Biochemist: The target is a Mor transcription activator domain-containing protein: MSYKKAIHILPEELLELIQEYVDGECIYIPRKSNNKKEWGSNTPTREELSIRNMQIYEDYQVGYDLQYLSEKYYLSLKSIQRIVLQEKRKDI

The starting antibody Fv, numbered sequentially along each chain, is: VH: QVQLQESGPGLVKPSQTLSLTCSFSGFSLSAIGVQVGWIRQPSGKGLEWLAHIDWIDKKHYNPSLKSRLTISKDTSKNQVSLKITSVTAADTAVYFCAHGSIMYGNFDYWGQGTLVTVSS VL: DIQMTQSTSSLSASVGDRVTITCRASQSVYADFNWYQQKPGKAVKLLIYYANRLQSGVPSRFSGSGSGTDYTLTISSLQQEDFATYFCQQSYLGLSTFGQGTKLEIK

Computed backbone of the complex, before any changes:
Amino acid sequence: MSYKKAIHILPEELLELIQEYVDGECIYIPRKSNNKKEWGSNTPTREELSIRNMQIYEDYQVGYDLQYLSEKYYLSLKSIQRIVLQEKRKDI
Amino acid sequence: QVQLQESGPGLVKPSQTLSLTCSFSGFSLSAIGVQVGWIRQPSGKGLEWLAHIDWIDKKHYNPSLKSRLTISKDTSKNQVSLKITSVTAADTAVYFCAHGSIMYGNFDYWGQGTLVTVSS
Amino acid sequence: DIQMTQSTSSLSASVGDRVTITCRASQSVYADFNWYQQKPGKAVKLLIYYANRLQSGVPSRFSGSGSGTDYTLTISSLQQEDFATYFCQQSYLGLSTFGQGTKLEIK
């Protein structure tokens, strides 16, 4: 079994997105359906992630609790907490 | 440019299953936060949300109709489908599909709608 | 289940009037609240999302306000093209409910 270091292969933004679901673990990445499909253009851009994170923080400020945000954005509670803290730092 | 178009049978007999297809362009249902939903409107009446499906295949259904509804997607064909089982005259309506965002739970682009009549 | 009530089913006003349409949710929906316009023969149009944000391409005479359970759509100076039916919609917890609609009639 061989491993490739994600930090050497993936853009930083994509790696950070993956870490919101799985962090510090080995995962199997299956081949694309029928082996001829391109890696989709639906990978989020840095701008799309920034917009999402800003909206998460705005929701937090409106009064939604962290469990609600975890369910709404399909992110772990830990990821929601991290995003809120990161956005709060920018607001200062 | 975002565009959605509904297609359906026009006429369905009571007790049958109504099948609807939404074909769209200008967006991908794999795009982060995207949802596509179905809303209906009986003649002279208000809007009734039926279901929506999002970019990670998460599905939500109107609780009063949930036992009769099935929503699905085919991302490679840019299509979303809705089935309604055991139809009655109360299911006669114009059926819309619409694009929206999980961030707001809104529907920002709508198709023109397709009329479905349930009649013997 | 969250009920959405638009207490006025039909409203008459003149061009130039300030018009307010109200919607009440049976419980707090925070900012999970949107407004729509429907004209005969036209696609339904989103006007306001997140309670008070103006959708791109919607004239600035439209505005949304409210929080908790009571929400309003305001048209600051009614125009001829604003003749339509207006629906509120809540989207709390991934479900959706529309109000019954308010038909705006212009003299």

Structural biologist: All the structures and binding effects we discuss are computed predictions, not experimental measurements.

Biochemist: The first trial is heavy p.Ser30Asn + light p.Asp32Leu. What happens?

Structural biologist: Heavy Ser30 only grazes target Asn42, while light Asp32 hydrogen-bonds to target Tyr64 and Tyr68. The variant underperforms badly in silico, with no reliable pose. Leucine cannot make those side-chain bonds, a likely cause, though the changes are not separated.

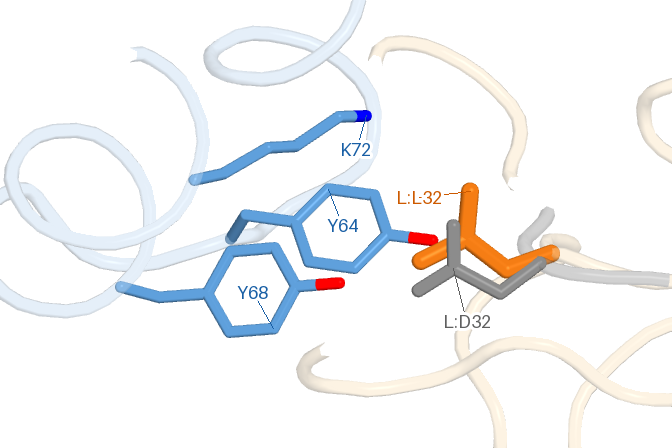
Light p.Asp32Leu is overlaid on the earlier pose near target Tyr64, Tyr68 and Lys72, with the old side chain gray, the new orange and target residues blue. In every panel, a dashed line is a polar contact in that particular model; the discussion ignores those that don't recur across predictions.

Biochemist: What about light p.Tyr50Val?

Structural biologist: Light Tyr50 hydrogen-bonds to target Gln55 and Asp59. The variant is predicted to bind far worse than the start and cannot be placed confidently. Valine presumably lacks both the reach and the hydroxyl this polar patch needs.

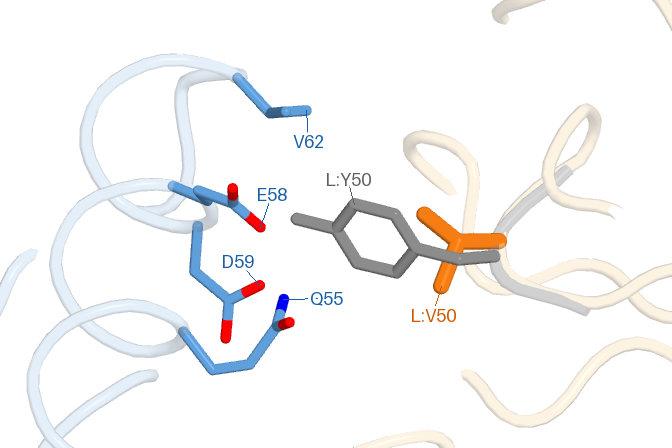
Light p.Tyr50Val is laid onto the earlier pose beside target Gln55, Glu58, Asp59 and Val62.

Biochemist: And heavy p.Ile56Trp + p.Ile102Trp?

Structural biologist: Both isoleucines rest against target Tyr74. This pair underperforms the start in silico. Both tryptophans keep that contact, with heavy Trp56 adding target Tyr21 and heavy Trp102 adding target Lys72 and Tyr73. However, light Arg53 loses its hydrogen bond to target Gln55, so the bulk may shift the fit.

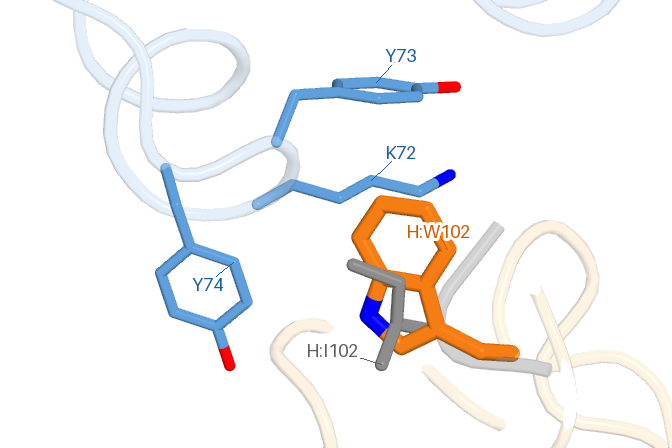
Heavy p.Ile102Trp is shown with target Lys72, Tyr73 and Tyr74.

Biochemist: How does heavy p.Ile32Ala + p.Asp54Ile fare?

Structural biologist: Heavy Ile32 touches target Pro44, and heavy Asp54 hydrogen-bonds to target Tyr74. Predicted to bind better, this variant becomes the current lead. Alanine still touches the proline, isoleucine lies against the tyrosine, and light Asp32 gains a salt bridge to target Lys72. A nonpolar neighbour may suit the tyrosine ring better than a charge, but neither change can be credited alone.

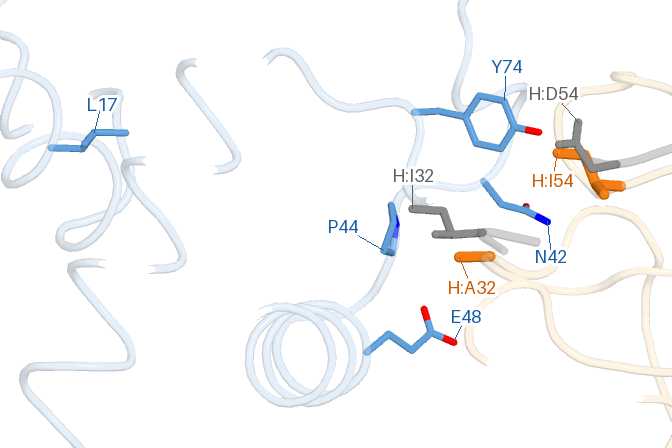
Heavy p.Ile32Ala + p.Asp54Ile appears with target Asn42, Pro44, Glu48 and Tyr74.

Biochemist: From there, what does heavy p.Ile54Thr + p.Ile56Phe do?

Structural biologist: These two isoleucines contact target Tyr74. Predicted binding is far worse, and no dependable pose emerges. Threonine offers less nonpolar surface and phenylalanine may crowd the site, but both explanations are conjecture.

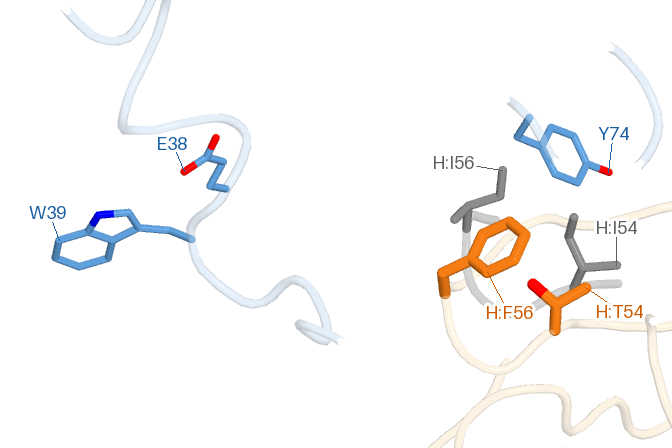
Heavy p.Ile54Thr + p.Ile56Phe is drawn with target Glu38, Trp39 and Tyr74.

Biochemist: What comes of light p.Tyr92Ala?

Structural biologist: Light Tyr92 nestles against target Tyr64 and Tyr68. The change underperforms in silico. Alanine only brushes target Tyr68, suggesting that the ring provides useful packing.

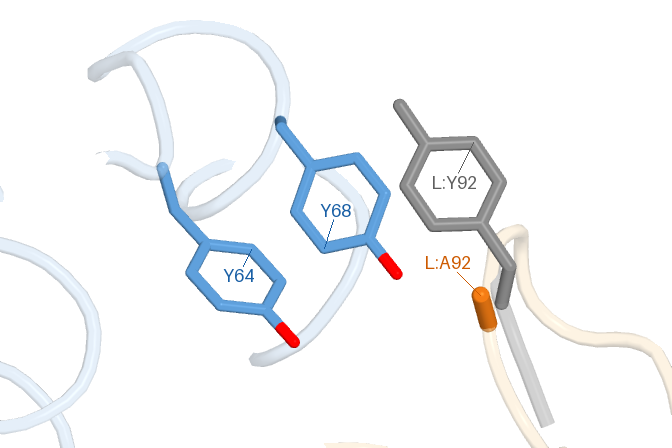
Light p.Tyr92Ala is shown beside target Tyr64 and Tyr68.

Biochemist: And heavy p.His60Trp + light p.Asp32Leu?

Structural biologist: Heavy His60 scarcely reaches target Tyr74, whereas light Asp32 now bonds with target Tyr64, Tyr68 and Lys72. The pair is predicted to bind far worse, and its placement is uncertain. Both trials containing light Leu32 end this way, which implicates the lost aspartate without isolating it.

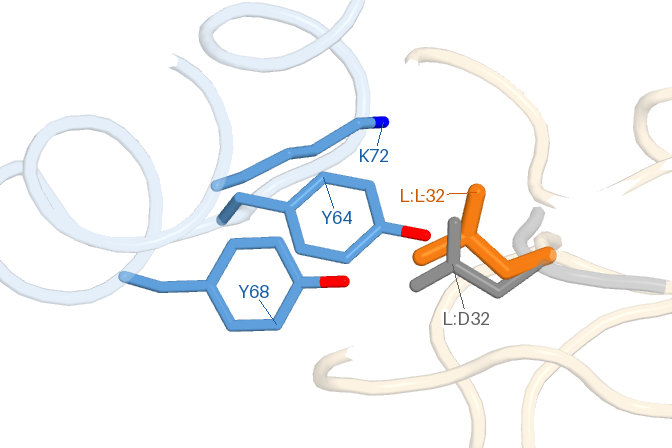
Light p.Asp32Leu is superimposed on the earlier pose with target Tyr64, Tyr68 and Lys72.

Biochemist: What about light p.Leu93Trp?

Structural biologist: Light Leu93 meets target Tyr68 through packing and a backbone hydrogen bond. The result is roughly a tie in silico, so leucine stays. Tryptophan touches target Gln67, Tyr68 and Glu71, but the wider contact brings no evident benefit.

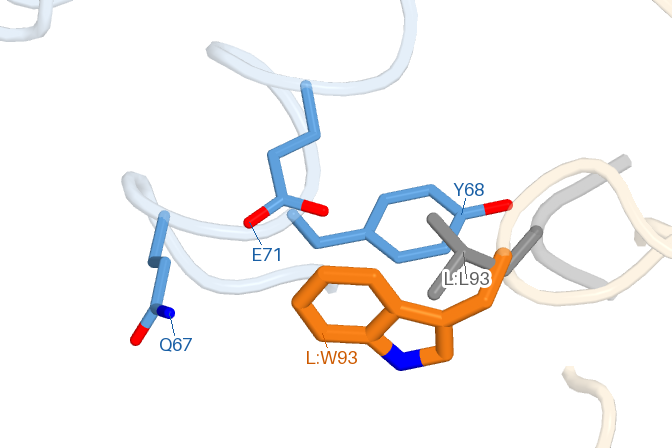
Light p.Leu93Trp appears with target Gln67, Tyr68 and Glu71.

Biochemist: How about heavy p.Trp55Ile + p.Lys58Glu?

Structural biologist: Heavy Trp55 skims target Tyr74, and heavy Lys58 lies against it. The variant underperforms severely in silico and has no trustworthy pose. Reversing the charge or removing the large ring could disturb this loop, but the contacts do not settle it.

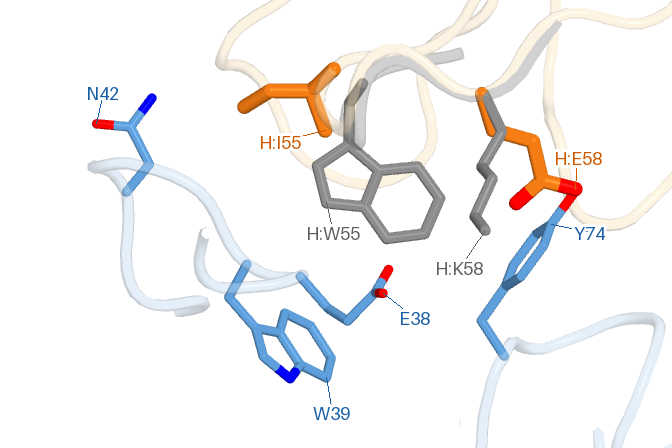
Heavy p.Trp55Ile + p.Lys58Glu is overlaid on the earlier pose near target Glu38, Trp39, Asn42 and Tyr74.

Biochemist: What does heavy p.Ala32Phe do?

Structural biologist: Heavy Ala32 touches only target Pro44. The variant is predicted to bind better and becomes the current lead. Phenylalanine spans target Pro44, Glu48 and Arg52, probably covering the proline and the nonpolar stems of the charged side chains.

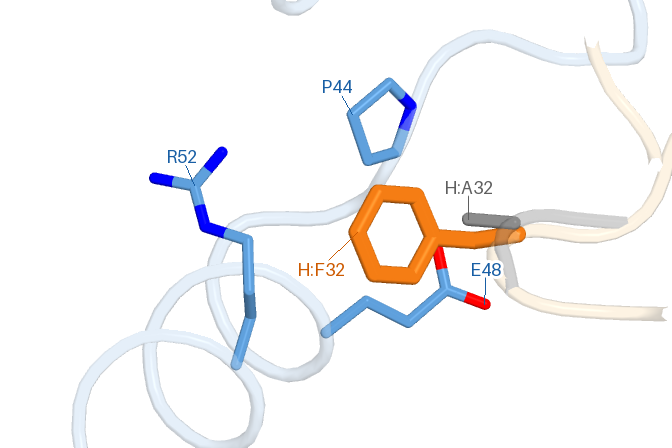
Heavy p.Ala32Phe is shown with target Pro44, Glu48 and Arg52, the old binder laid onto the new pose.

Biochemist: And heavy p.Phe32Val?

Structural biologist: That replaces the ring lying across target Pro44, Glu48 and Arg52. It underperforms by a wide margin in silico. Valine keeps only the proline contact, apparently too short to reach the helix, and a new hydrogen bond from heavy Ser30 to target Asn42 does not compensate.

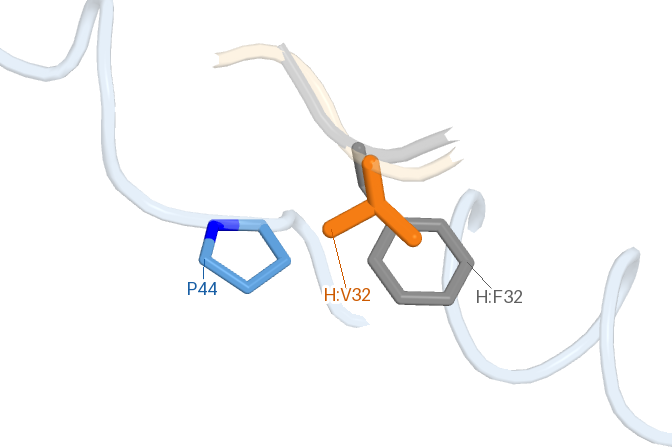
Heavy p.Phe32Val is shown with target Pro44, the old binder laid onto the new pose.

Biochemist: What happens with heavy p.Gly33Met + light p.Leu93Gly?

Structural biologist: Heavy Gly33 has no consistent target contact, and light Leu93 leans on target Tyr68. The pair outperforms the current lead in silico, so both changes carry forward. Heavy Met33 contacts target Arg52 in place of heavy Met103, heavy Phe32 also reaches target Leu49, and light Gly93 makes a backbone hydrogen bond to target Tyr68. Closer packing along the helix may explain it, though either change could contribute.

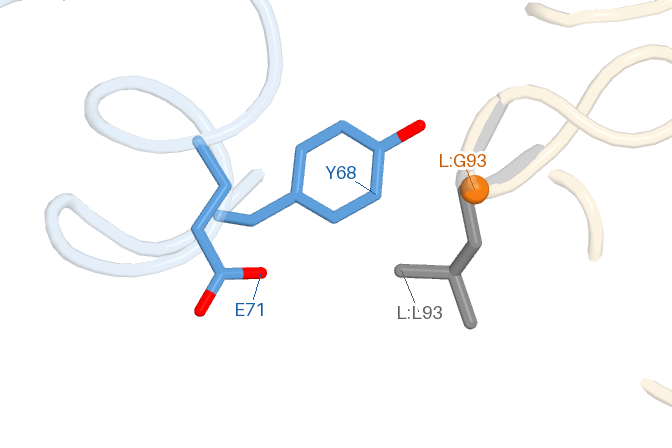
Light p.Leu93Gly is drawn beside target Tyr68 and Glu71.

Biochemist: How does heavy p.Ile102Gln compare?

Structural biologist: Heavy Ile102 sits against target Tyr74. Predicted binding is about unchanged, and isoleucine stays. Glutamine instead hydrogen-bonds to the backbone of target Lys72, perhaps an even trade for the lost packing.

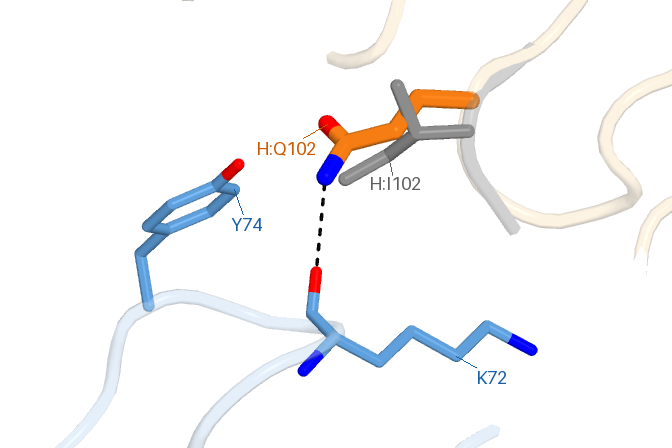
Heavy p.Ile102Gln appears with target Lys72 and Tyr74.

Biochemist: And heavy p.Tyr104Asn + light p.Tyr92Ile?

Structural biologist: Heavy Tyr104 lies against target Gln55 and hydrogen-bonds to it, while light Tyr92 contacts target Tyr64 and Tyr68. This combination is predicted to bind worse. Isoleucine still touches both tyrosines, but asparagine hardly reaches target Gln55, which also loses its bond to light Arg53. That loosening is a plausible cause, though the light change may matter too.

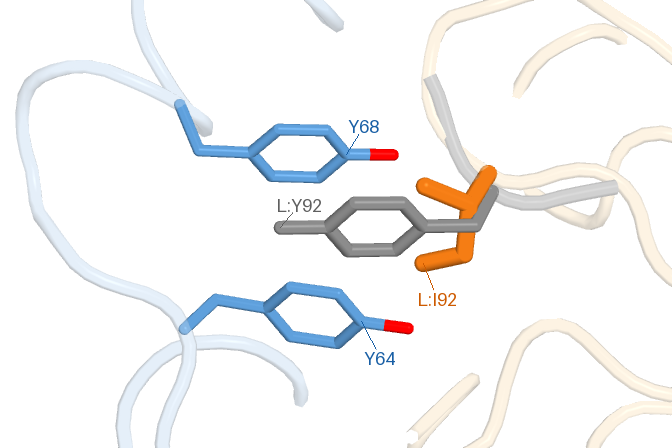
Light p.Tyr92Ile is shown with target Tyr64 and Tyr68.

Biochemist: What about heavy p.Phe32Ile + light p.Gly93Phe?

Structural biologist: Heavy Phe32 covers target Pro44, Glu48, Leu49 and Arg52, and light Gly93 has its backbone bond to target Tyr68. In silico, the variant underperforms. Isoleucine retains only target Pro44 and Glu48, light Phe93 trades the backbone bond for packing, and light Tyr50 loses a bond to the backbone of target Asp59. Reduced reach at heavy 32 would fit the valine result, but is not isolated here.

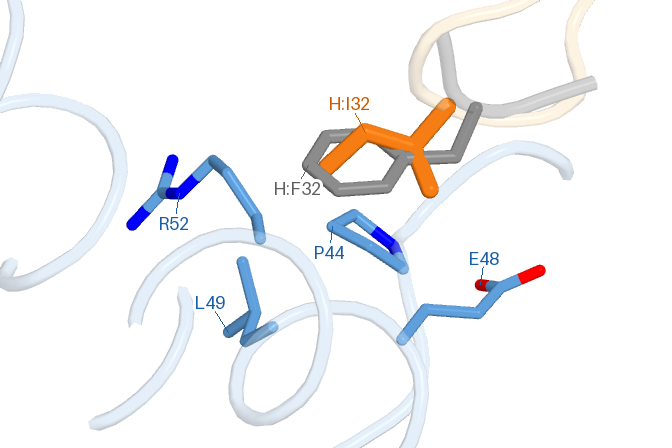
Heavy p.Phe32Ile is drawn with target Pro44, Glu48, Leu49 and Arg52.

Biochemist: What comes of heavy p.Tyr104Arg + light p.Asp32Tyr?

Structural biologist: Heavy Tyr104 engages target Gln55, and light Asp32 bonds with target Tyr64, Tyr68 and Lys72. The prediction is for much worse binding. Arginine finds no stable contact. Light Tyr32 hydrogen-bonds to target Asp59, Lys72 and Tyr73, but the salt bridge goes, as does the backbone bond from light Ala31 to target Tyr64. The new bonds apparently cannot offset the combined losses.

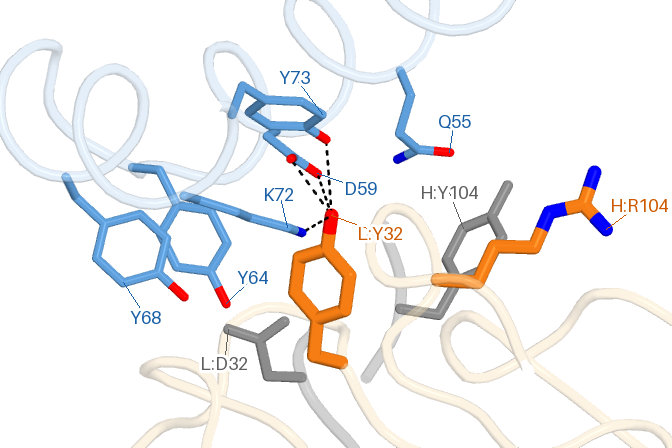
Heavy p.Tyr104Arg + light p.Asp32Tyr appears with target Gln55, Asp59, Tyr64, Tyr68, Lys72 and Tyr73.

Biochemist: And heavy p.Ile56Lys?

Structural biologist: Heavy Ile56 touches target Tyr74. The variant comes out about level in silico and is not kept. Lysine preserves the contact, probably through its hydrocarbon stem.

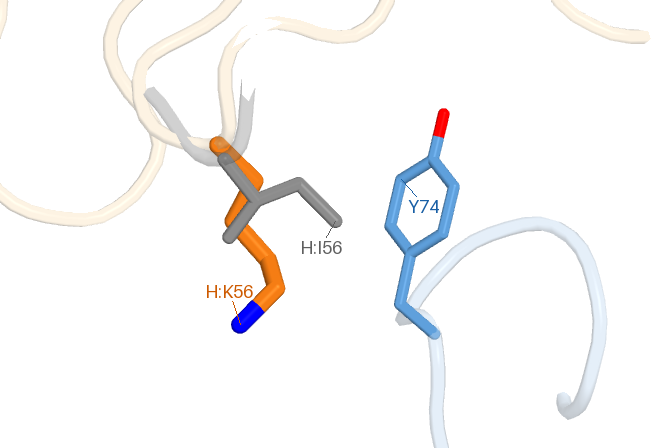
Heavy p.Ile56Lys is shown beside target Tyr74.

Biochemist: Which design is best overall?

Structural biologist: It carries heavy p.Ile32Phe + p.Gly33Met + p.Asp54Ile + light p.Leu93Gly. It is predicted to bind far better than the start, with a confidently modelled interface: VH: QVQLQESGPGLVKPSQTLSLTCSFSGFSLSAFMVQVGWIRQPSGKGLEWLAHIIWIDKKHYNPSLKSRLTISKDTSKNQVSLKITSVTAADTAVYFCAHGSIMYGNFDYWGQGTLVTVSS VL: DIQMTQSTSSLSASVGDRVTITCRASQSVYADFNWYQQKPGKAVKLLIYYANRLQSGVPSRFSGSGSGTDYTLTISSLQQEDFATYFCQQSYGGLSTFGQGTKLEIK

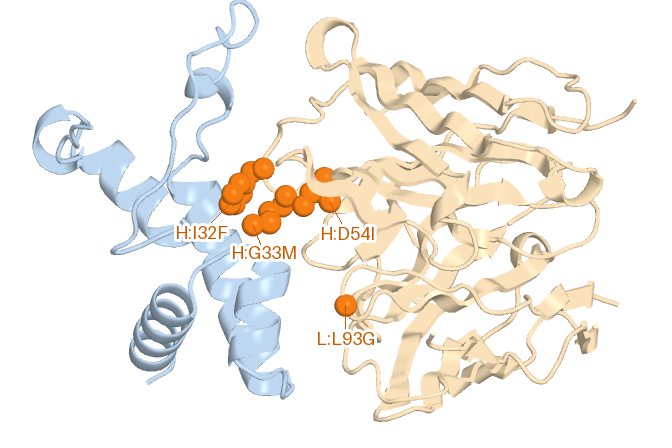
The final complex shows the target in pale blue and the binder in pale orange, with side chains that differ from the start as orange spheres.

Biochemist: So what does this target want from a binder?

Structural biologist: The predictions favor phenylalanine at heavy 32, reaching from target Pro44 to Arg52, and moderately sized side chains with nonpolar surface around target Tyr74. Heavy Met33, heavy Ile54 and light Gly93 belong to the favored design, though each arrives in a paired change.

They also favor keeping the polar network: light Asp32 for target Tyr64, Tyr68 and Lys72, light Tyr50 for target Gln55 and Asp59, and probably heavy Tyr104 for target Gln55. Light 92 prefers tyrosine to alanine, while heavy 56 tolerates lysine, heavy 102 glutamine and light 93 tryptophan.

They disfavor shrinking heavy Phe32 or light Tyr50. Paired trials also caution against replacing light Asp32, altering heavy Trp55 and Lys58 together, or crowding target Tyr74 with more large rings. Extra contacts alone do not ensure better predicted binding.